Changing a nanobody against a HigA family antitoxin, one trial at a time

The target is the HigA family addiction module antitoxin from Gammaproteobacteria, and the binder is a nanobody, with residues in both numbered sequentially along the chains shown.

Target: MFTLANPMHPGAFLKEAYMDPMDIKVTQLADKMGVSRSSVSRLVTGKSDLSYEMALRLAKVFKRSASGWMNLQTAYGLYQAKQKLELESI

Starting binder: QVQLVETGGGLVQAGGSLRLSCAASGNISSYYFVGWFRQAPGKQRELVAAIIGQYFANYADSVKGRFTISRDNTKGSVYLQMNSLKPEDTAVYYCAARMRIQGLPRKIYWGRGTQVTVSS

Backbone model:
Amino acid sequence: MFTLANPMHPGAFLKEAYMDPMDIKVTQLADKMGVSRSSVSRLVTGKSDLSYEMALRLAKVFKRSASGWMNLQTAYGLYQAKQKLELESI
Amino acid sequence: QVQLVETGGGLVQAGGSLRLSCAASGNISSYYFVGWFRQAPGKQRELVAAIIGQYFANYADSVKGRFTISRDNTKGSVYLQMNSLKPEDTAVYYCAARMRIQGLPRKIYWGRGTQVTVSS
């Protein structure tokens, strides 16, 4: 049986596909983005959603558009919401 | 030891196609992350395409609609189909993989790279 894949959190994707391969640490990324270290840490550990502002800041640092970043958040957020709705009685 | 070997690079005219292959040692199904990166002279290495987990494929904006990443767990291979190639796609292309092993440090393994040159 083929099941729907669980989308990766946008912060995990940021860490796996951009930060780690380019050897960019949380502190360095926070400096490049002009945000607190705490903001970046919460994003990459999946403790916060990707906001529109953060997506725009990421697009200034990496070759990926803000809409490209928000597409990851949309896929993740819709999957999480769908799982929650499926647990509720109709 | 993980070993990654890229093949399929070469010289191609703009608008042409190439298919890159990456042979990975061991059981490819244990790789949490498999991907293709590229680096042009004087530039930073950049993501081209990645599969995370079994099915989550993601692409750099500059290659969407032209490139397709795939994996074949029975052959232990990762592929990058590159269509509608442009001179700006000229770079050394690297295969990368990472295993996620509970309780162990994760390490990205890199291939040696294969040159892709797109002439105008």
């Amino acid at each position: 049986m083929f099941t729907l894949a669980n989308p990766m959190h946008p912060g995990a994707f940021l860490k796996e596909a951009y930060m780690d391969p380019m050897d960019i640490k949380v502190t360095q990324l926070a400096d490049k983005m002009g945000v607190s270290r705490s903001s970046v840490s919460r994003l990459v550990t999946g403790k916060s959603d990707l906001s529109y502002e953060m997506a725009l800041r990421l697009a200034k640092v990496f070759k990926r558009s803000a809409s490209g970043w928000m597409n990851l958040q949309t896929a993740y957020g819709l999957y999480q919401a769908k799982q929650k709705l499926e647990l509720e009685s109709i | 030891q993980v070993q990654l070997v890229e093949t399929g690079g070469g010289l191609v005219q703009a608008g042409g196609s190439l298919r890159l292959s990456c042979a990975a040692s061991g059981n490819i199904s244990s790789y949490y992350f498999v991907g293709w990166f590229r680096q042009a002279p004087g530039k930073q290495r950049e993501l081209v395409a990645a599969i995370i987990g079994q099915y989550f494929a993601n692409y750099a904006d500059s290659v969407k609609g032209r490139f397709t990443i795939s994996r074949d767990n029975t052959k232990g291979s990762v592929y990058l189909q590159m269509n509608s190639l442009k001179p700006e796609d000229t770079a050394v292309y690297y295969c990368a993989a990472r295993m996620r092993i509970q309780g162990l440090p994760r390490k990205i393994y890199w291939g040696r790279g294969t040159q892709v040159t797109v002439s105008s």

Every structure and every outcome below is computed: designs are ranked by predicted interfaces, and no affinity has been measured.

The first trial makes four mutations in the starting binder: glutamate in place of Tyr32, tryptophan in place of Phe33, valine in place of Ile52 and lysine in place of Asn58. Tyr32 and Phe33 sit in the first binding loop (CDR1), where Tyr32 packs on the target's Met8 and Phe33 on its Glu16 and Ala17. In the second loop (CDR2), Ile52 packs on Met8 and Phe13, while Asn58 packs on Phe13 and hydrogen-bonds to Arg64. With these four mutations, the binder likely ranks far below the incumbent, so the starting design stays. The model finds no reliable placement for the variant. Lysine would bring positive charge close to the target's Arg64, a plausible cost, but four changes made together cannot be separated.

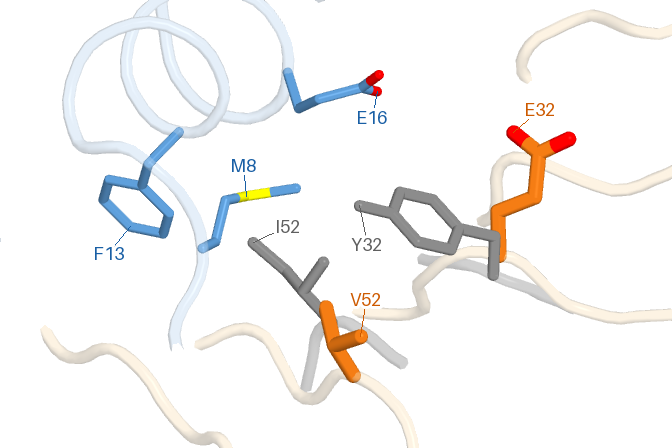
Glutamate in place of Tyr32 and valine in place of Ile52, laid onto the earlier design's pose near target residues Met8, Phe13 and Glu16, with the old side chains gray, the new ones orange and the target's residues blue. Only one of the repeated predictions is pictured each time, with dashes for its possible hydrogen bonds; some don't hold up in repeat predictions, and the text doesn't count them.

The second trial returns to the starting design and makes one mutation, tryptophan in place of Asn58. The asparagine packs on the target's Phe13 and hydrogen-bonds to Arg64. The binder with tryptophan is predicted to be a far weaker hit than the incumbent, which stays. Again the model gives no placement to trust, so there are no new contacts to read. Tryptophan is much larger and less polar than asparagine, so crowding and a lost hydrogen bond are both reasonable suspicions.

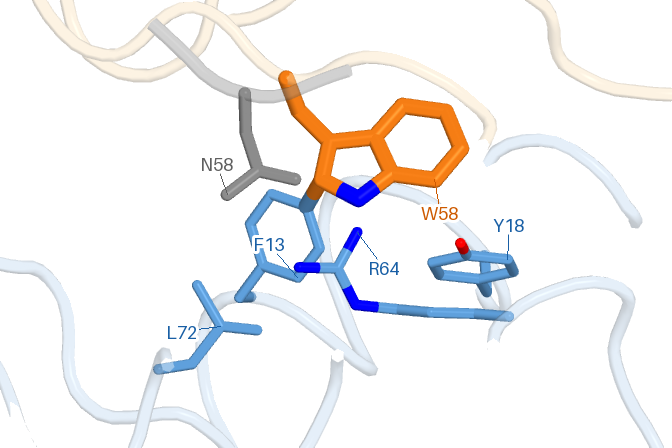
Tryptophan in place of Asn58, with target residues Phe13, Tyr18, Arg64 and Leu72.

The third trial moves to the third binding loop (CDR3), with threonine in place of Ile108. The isoleucine packs on the target's Asp20 and Pro21. The mutation is predicted to make the binder stickier toward the target, and this variant becomes the incumbent. The pose shifts, and Thr108 packs on Pro21 alone. Contact at this position has narrowed, so the list does not explain the gain; perhaps a smaller, more polar side chain simply suits this spot better.

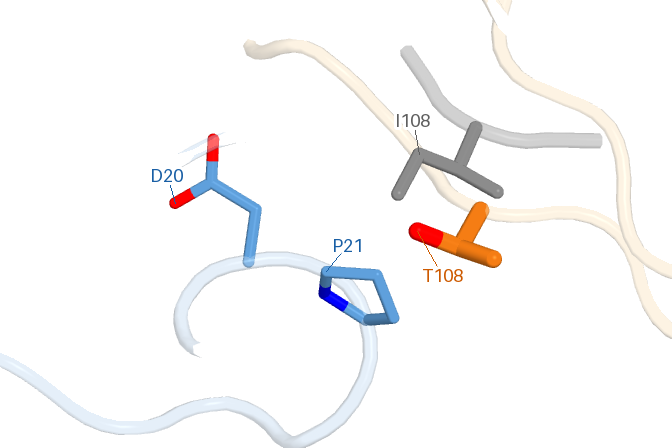
Threonine in place of Ile108, with target residues Asp20 and Pro21.

The fourth trial makes four mutations in the new incumbent: tyrosine in place of Ser29, isoleucine in place of Phe33, valine in place of Phe56 and arginine in place of Asn58. Ser29 has no steady contact with the target. Phe33 packs on Glu16 and Ala17, Phe56 packs on Met8, Phe13 and Leu72, and Asn58 keeps its packing on Phe13 and its hydrogen bond to Arg64. On the matter of these four mutations, predicted binding suffers badly, and the incumbent stays. No dependable pose emerges. Two aromatic rings are gone and a positive charge has been added near Arg64; any of these could hurt, and the trial cannot say which does.

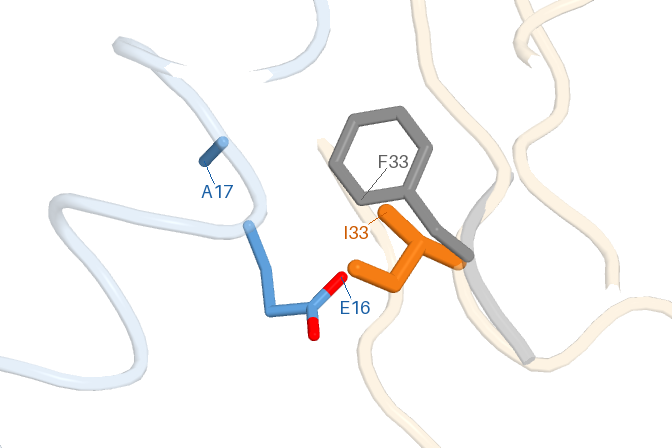
Isoleucine in place of Phe33, laid onto the earlier design's pose beside target residues Glu16 and Ala17.

The fifth trial tests isoleucine in place of Phe33 alone. The phenylalanine packs on Glu16 and Ala17. The variant is built from the incumbent, and toward the target it is predicted to be the weaker binder, so it is set aside. Ile33 still packs on Glu16 but no longer on Ala17. The likely reason is that the smaller, non-aromatic side chain covers less of the target's surface.

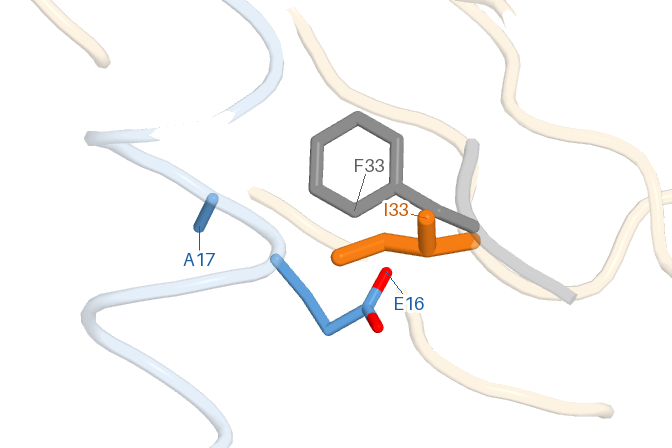
Isoleucine in place of Phe33, with target residues Glu16 and Ala17.

The sixth trial combines asparagine in place of Tyr32, tyrosine in place of Gln54, lysine in place of Tyr59 and threonine in place of Arg98. In the incumbent, Tyr32 packs on Glu16, Gln54 has no steady contact, and Tyr59 only grazes Arg64. Arg98, in CDR3, packs on Asp20 and forms salt bridges with Glu16 and Asp20. The predicted result for this variant is parity with the incumbent, which is kept. Asn32 hydrogen-bonds to Glu16, Tyr54 and Lys59 add nothing steady, and Thr98 makes only slight contact with Pro21. Elsewhere, Phe33 gains packing on Pro21, Gln44 on Phe62 and Ile52 on Glu16. These gains may offset the lost salt bridges, though the trial does not isolate any one effect.

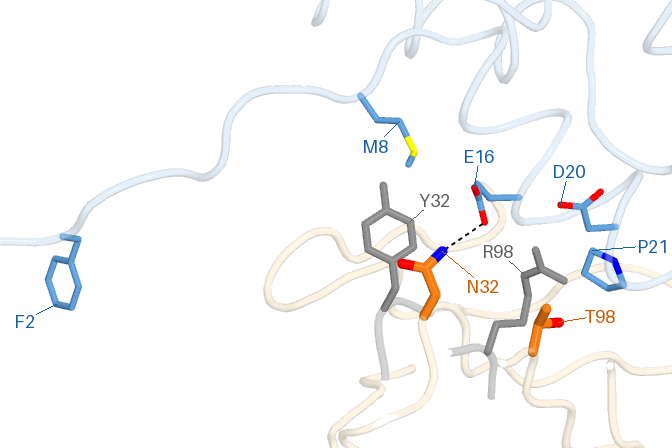
Threonine in place of Arg98 and asparagine in place of Tyr32, with target residues Phe2, Met8, Glu16, Asp20 and Pro21.

The seventh trial puts phenylalanine in place of Tyr32, which packs on Glu16. With this mutation, the binder likely ranks alongside the incumbent, which is retained. Phe32 packs on Glu16 just as the tyrosine did. The two side chains differ only by a hydroxyl group, which appears to matter little here.

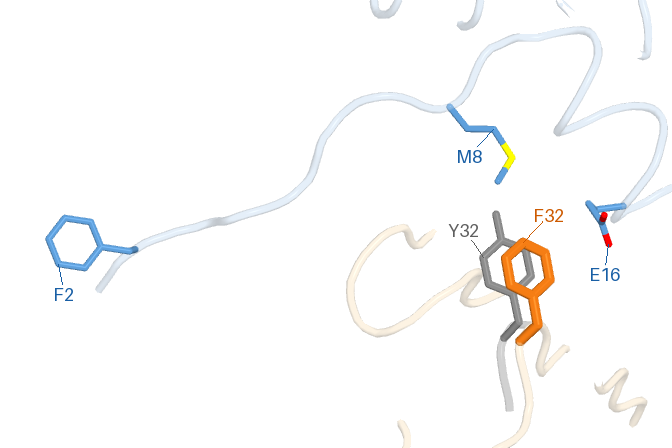
Phenylalanine in place of Tyr32, with target residues Phe2, Met8 and Glu16.

The eighth trial puts valine in place of Ile52, which packs on Met8 and Phe13. The binder with valine is predicted to be a weaker hit than the incumbent, and the isoleucine stays. Val52 packs on the same two residues, so the contacts do not account for the loss. Valine is slightly smaller, and a looser fit is possible.

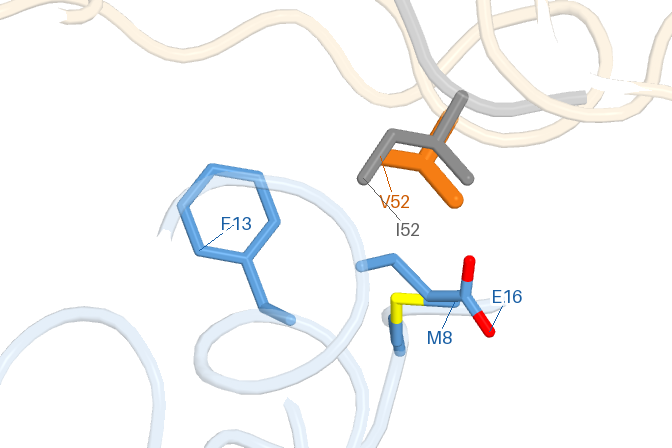
Valine in place of Ile52, with target residues Met8, Phe13 and Glu16.

The ninth trial returns to position 33, with lysine in place of the phenylalanine that packs on Glu16 and Ala17. The mutation is predicted to leave the binder far less sticky toward the target, and the incumbent stays. Lys33 packs on Glu16 and forms a salt bridge with it, but contact with Ala17 is gone. The inference is that a favorable charge pair does not repay the loss of a greasy aromatic ring at this position.

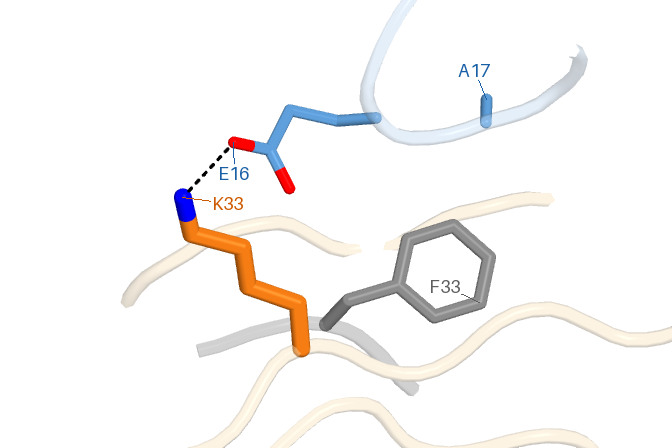
Lysine in place of Phe33, with target residues Glu16 and Ala17.

The tenth trial puts histidine in place of Phe56, the CDR2 residue that packs on Met8, Phe13 and Leu72. On the matter of this mutation, predicted binding is essentially unaffected, and the incumbent is kept. His56 packs on Ala5 instead, while neighboring Tyr55 gains packing on Met8. That gain may make up part of what is lost, but the contacts alone would not have foretold a tie.

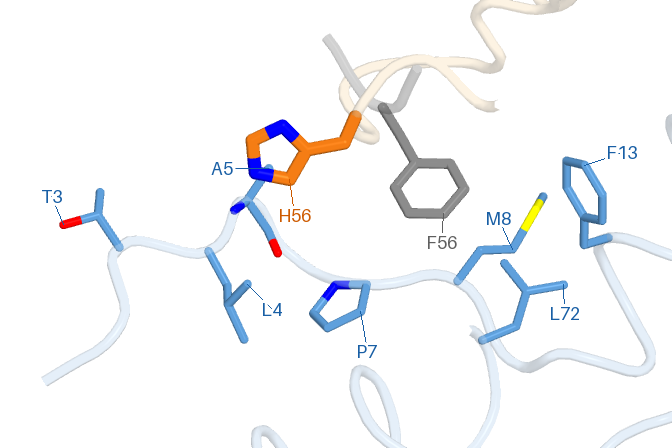
Histidine in place of Phe56, with target residues Thr3, Leu4, Ala5, Pro7, Met8, Phe13 and Leu72.

The eleventh trial combines phenylalanine in place of Tyr32, phenylalanine in place of Ile52, lysine in place of Tyr59 and tyrosine in place of Arg100. Tyr32 packs on Glu16, Ile52 packs on Met8 and Phe13, Tyr59 grazes Arg64, and Arg100 has no steady contact. The variant is built from the incumbent, and toward the target it is predicted to be the weaker binder; nothing is carried forward. Phe52 reaches more of the target, adding Glu16 and Ala17 to its packing, while the other three positions touch what they touched before. Extra contact evidently does not guarantee a better prediction. Phenylalanine at 32 was neutral alone, but the other three changes remain entangled.

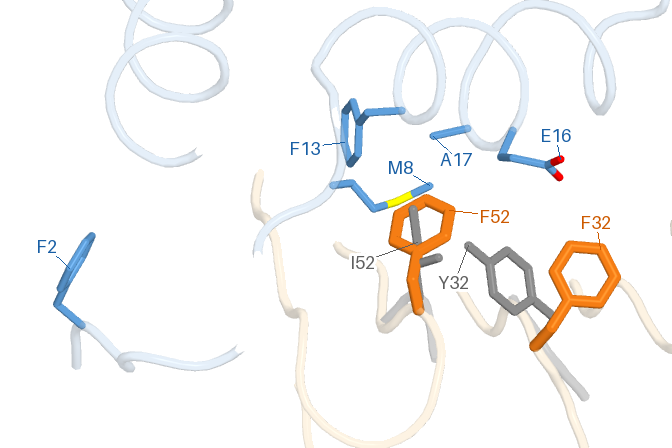
Phenylalanine in place of both Ile52 and Tyr32, with target residues Phe2, Met8, Phe13, Glu16 and Ala17.

The twelfth trial tries tryptophan in place of Ile52, which packs on Met8 and Phe13. The predicted result is parity with the incumbent, which stays. Trp52 packs on the same two residues. The pocket seems to accept a large aromatic group here, without any visible reward for the added size.

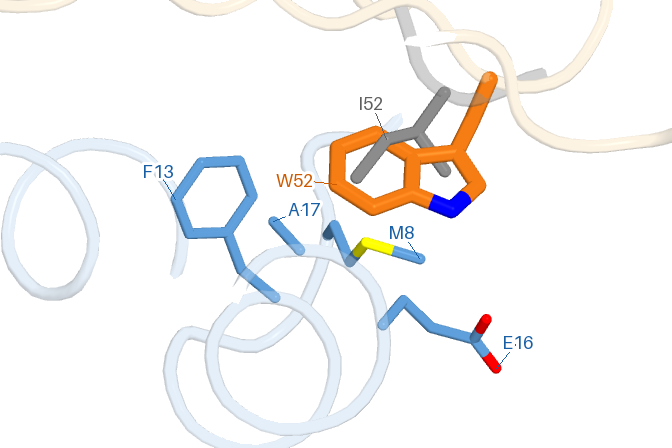
Tryptophan in place of Ile52, with target residues Met8, Phe13, Glu16 and Ala17.

The thirteenth trial puts arginine in place of Gly53, a CDR2 residue with no side chain to offer and no steady contact with the target. With this mutation, the binder likely ranks above the incumbent and so replaces it. Arg53 packs on Met8 and Glu16 and forms a salt bridge with Glu16. Phe33 gains packing on Pro21, Ile52 gains packing on Glu16, and Tyr55 hydrogen-bonds to the backbone of Asn6. In exchange, Tyr32 loses its packing on Glu16, and Arg98 loses its salt bridges with Glu16 and Asp20. The likely benefit is a positive charge placed against the target's negative Glu16.

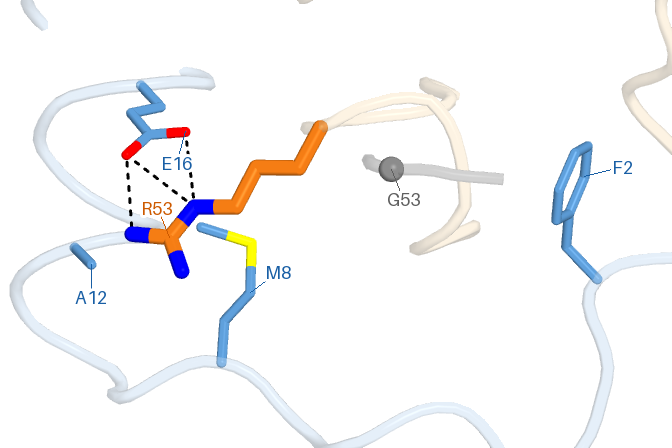
Arginine in place of Gly53, with target residues Phe2, Met8, Ala12 and Glu16.

The fourteenth trial, on the Arg53 background, puts methionine in place of Phe56. The phenylalanine now packs on Pro7, Met8, Phe13 and Leu72. The binder with methionine is predicted to be a weaker hit than the incumbent, and the phenylalanine is kept. Met56 packs on Met8 alone, and Phe33 loses its packing on Glu16. Methionine is greasy but not aromatic, and losing the ring along with most of its contacts is a plausible cause.

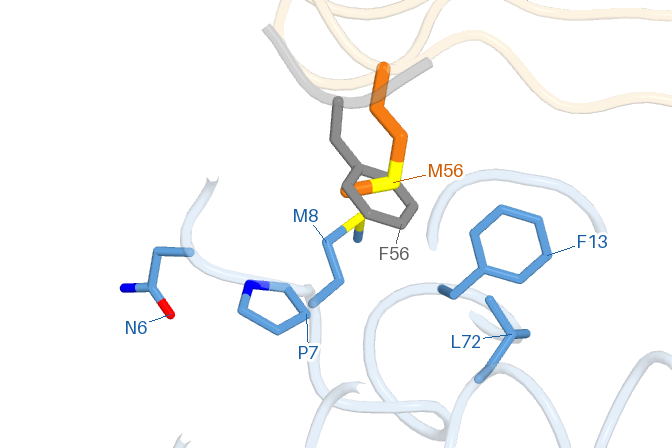
Methionine in place of Phe56, with target residues Asn6, Pro7, Met8, Phe13 and Leu72.

The fifteenth trial puts serine in place of Thr108, which packs on Pro21 and hydrogen-bonds to its backbone. The mutation is predicted to leave the binder no more or less sticky toward the target, and the threonine stays. Ser108 makes only slight contact with Asp20 and Pro21. Tyr32 now packs on and hydrogen-bonds to Glu16, and Trp110 hydrogen-bonds to the backbone of Pro21. Against that, Phe33 loses packing on Glu16, Tyr59 loses a hydrogen bond from its own backbone to Arg64, and Asp61 loses one to the backbone of Ser65. Gains and losses may roughly cancel.

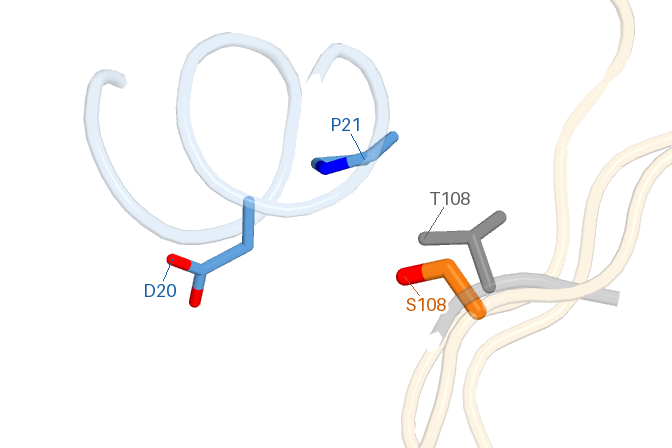
Serine in place of Thr108, with target residues Asp20 and Pro21.

The sixteenth trial puts isoleucine in place of Asn58, which packs on Phe13 and hydrogen-bonds to Arg64. On the matter of this mutation, predicted binding suffers, and the incumbent stays. Ile58 packs on Phe13 and Ala17 but has no hydrogen bond to Arg64. Phe33 also loses its packing on Glu16 and Ala17, and Ile52 its packing on Phe13. A greasy side chain cannot replace asparagine's polar contact, which probably contributes to the loss.

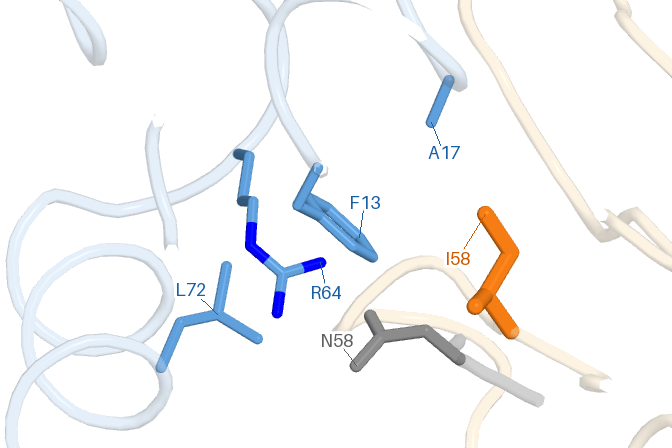
Isoleucine in place of Asn58, with target residues Phe13, Ala17, Arg64 and Leu72.

The seventeenth trial puts valine in place of Ile52, this time with Arg53 alongside. The isoleucine packs on Met8, Phe13 and Glu16. The variant is built from the incumbent, and toward the target it is predicted to be the stronger binder, so valine is carried forward. Val52 packs on the same three residues. The same mutation was predicted to hurt before Arg53 was present, so its effect seems to depend on the background, but the contacts do not show why.

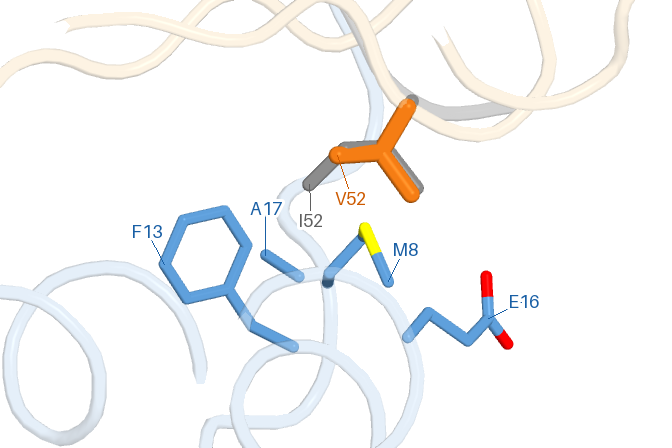
Valine in place of Ile52, with target residues Met8, Phe13, Glu16 and Ala17.

The eighteenth trial combines isoleucine in place of Tyr31, lysine in place of Tyr32, isoleucine in place of Ala57 and serine in place of Thr108. Tyr31, Tyr32 and Ala57 have no steady contact in the incumbent, while Thr108 packs on Pro21. The predicted result is a gain over the incumbent, and all four mutations are carried forward. Lys32 packs on Glu16, and Ser108 packs on Pro21 and hydrogen-bonds to the backbone of Asp20. Ile31 and Ile57 still touch nothing steadily. Gln44 gains packing on Lys63 and Trp110 a hydrogen bond to the backbone of Pro21, while Phe37 and Arg98 lose packing on Pro21. Positive Lys32 beside negative Glu16 is an attractive explanation, but the credit belongs to the group.

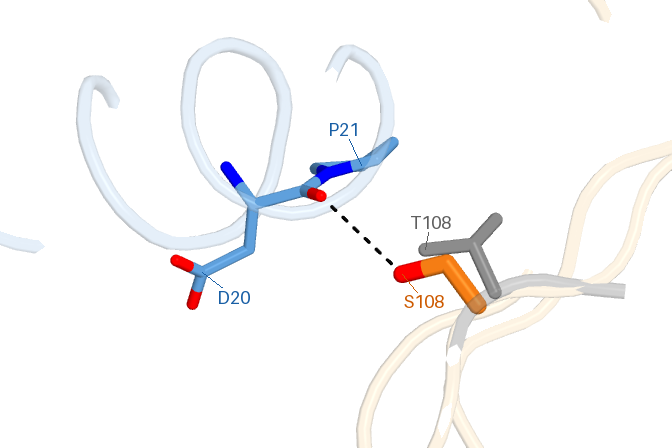
Serine in place of Thr108, with target residues Asp20 and Pro21.

The nineteenth trial puts lysine in place of Arg53, which packs on Met8 and Glu16 and forms a salt bridge with Glu16. With this mutation, the binder likely ranks alongside the incumbent, and the arginine is kept. Lys53 packs on the same two residues without the salt bridge, but Lys32 now forms one with Glu16, and Tyr55 gains packing on Met8. Both side chains carry a positive charge, which may be why they are interchangeable here.

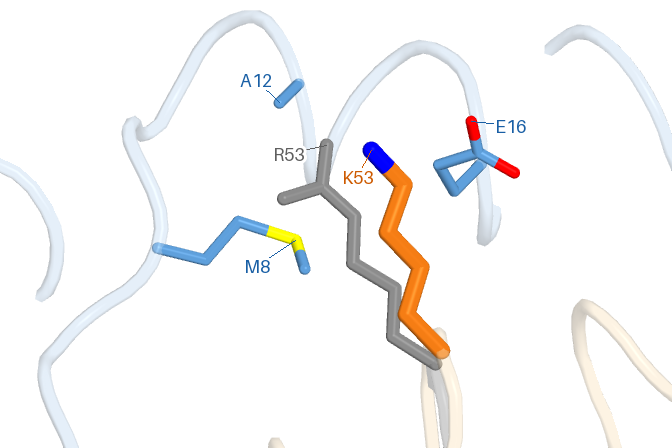
Lysine in place of Arg53, with target residues Met8, Ala12 and Glu16.

The best design is therefore the one from the eighteenth trial, carrying Ile31, Lys32, Val52, Arg53, Ile57 and Ser108. It is predicted to rank far above the starting binder, with a confidently modelled interface.

Final binder: QVQLVETGGGLVQAGGSLRLSCAASGNISSIKFVGWFRQAPGKQRELVAAIVRQYFINYADSVKGRFTISRDNTKGSVYLQMNSLKPEDTAVYYCAARMRIQGLPRKSYWGRGTQVTVSS

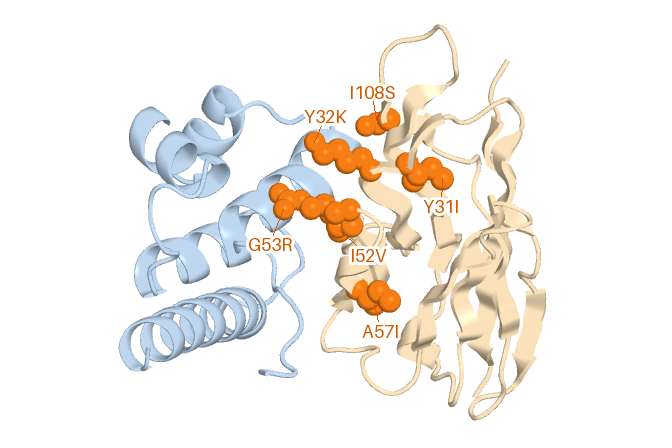
The whole final complex, with the target in pale blue, the binder in pale orange and the side chains that differ from the start as orange spheres.

Taken together, the predictions favor a binder that sets greasy side chains against the target's Met8, Phe13 and Ala17, and positive charge against Glu16. Position 33 favors phenylalanine: isoleucine is predicted to be worse and lysine far worse, while tryptophan appeared only within a failed group. Position 56 favors an aromatic ring, since histidine holds level and methionine does not, although the two were tried on different backgrounds.

Position 58 favors asparagine, which combines packing on Phe13 with a hydrogen bond to Arg64. Isoleucine and tryptophan both lose ground there, and lysine and arginine appeared only in groups that failed, so bulky, greasy or positively charged replacements are poor bets. Position 53 favors a positive side chain, arginine or lysine, facing Glu16. Position 52 favors a greasy one, but the best choice depends on its neighbors: valine is predicted to help only once Arg53 is in place.

Near Asp20 and Pro21, position 108 favors a small polar residue, with threonine ahead of isoleucine and serine level with threonine when tested alone. Position 32 is more forgiving. Phenylalanine is neutral, and lysine arrived with a successful group, so its own contribution is likely but unproven; glutamate, seen only in a failed group, would put negative charge near Glu16. The wider caution is that more contacts did not always bring a better prediction, and a mutation that failed once may deserve another trial after its surroundings change.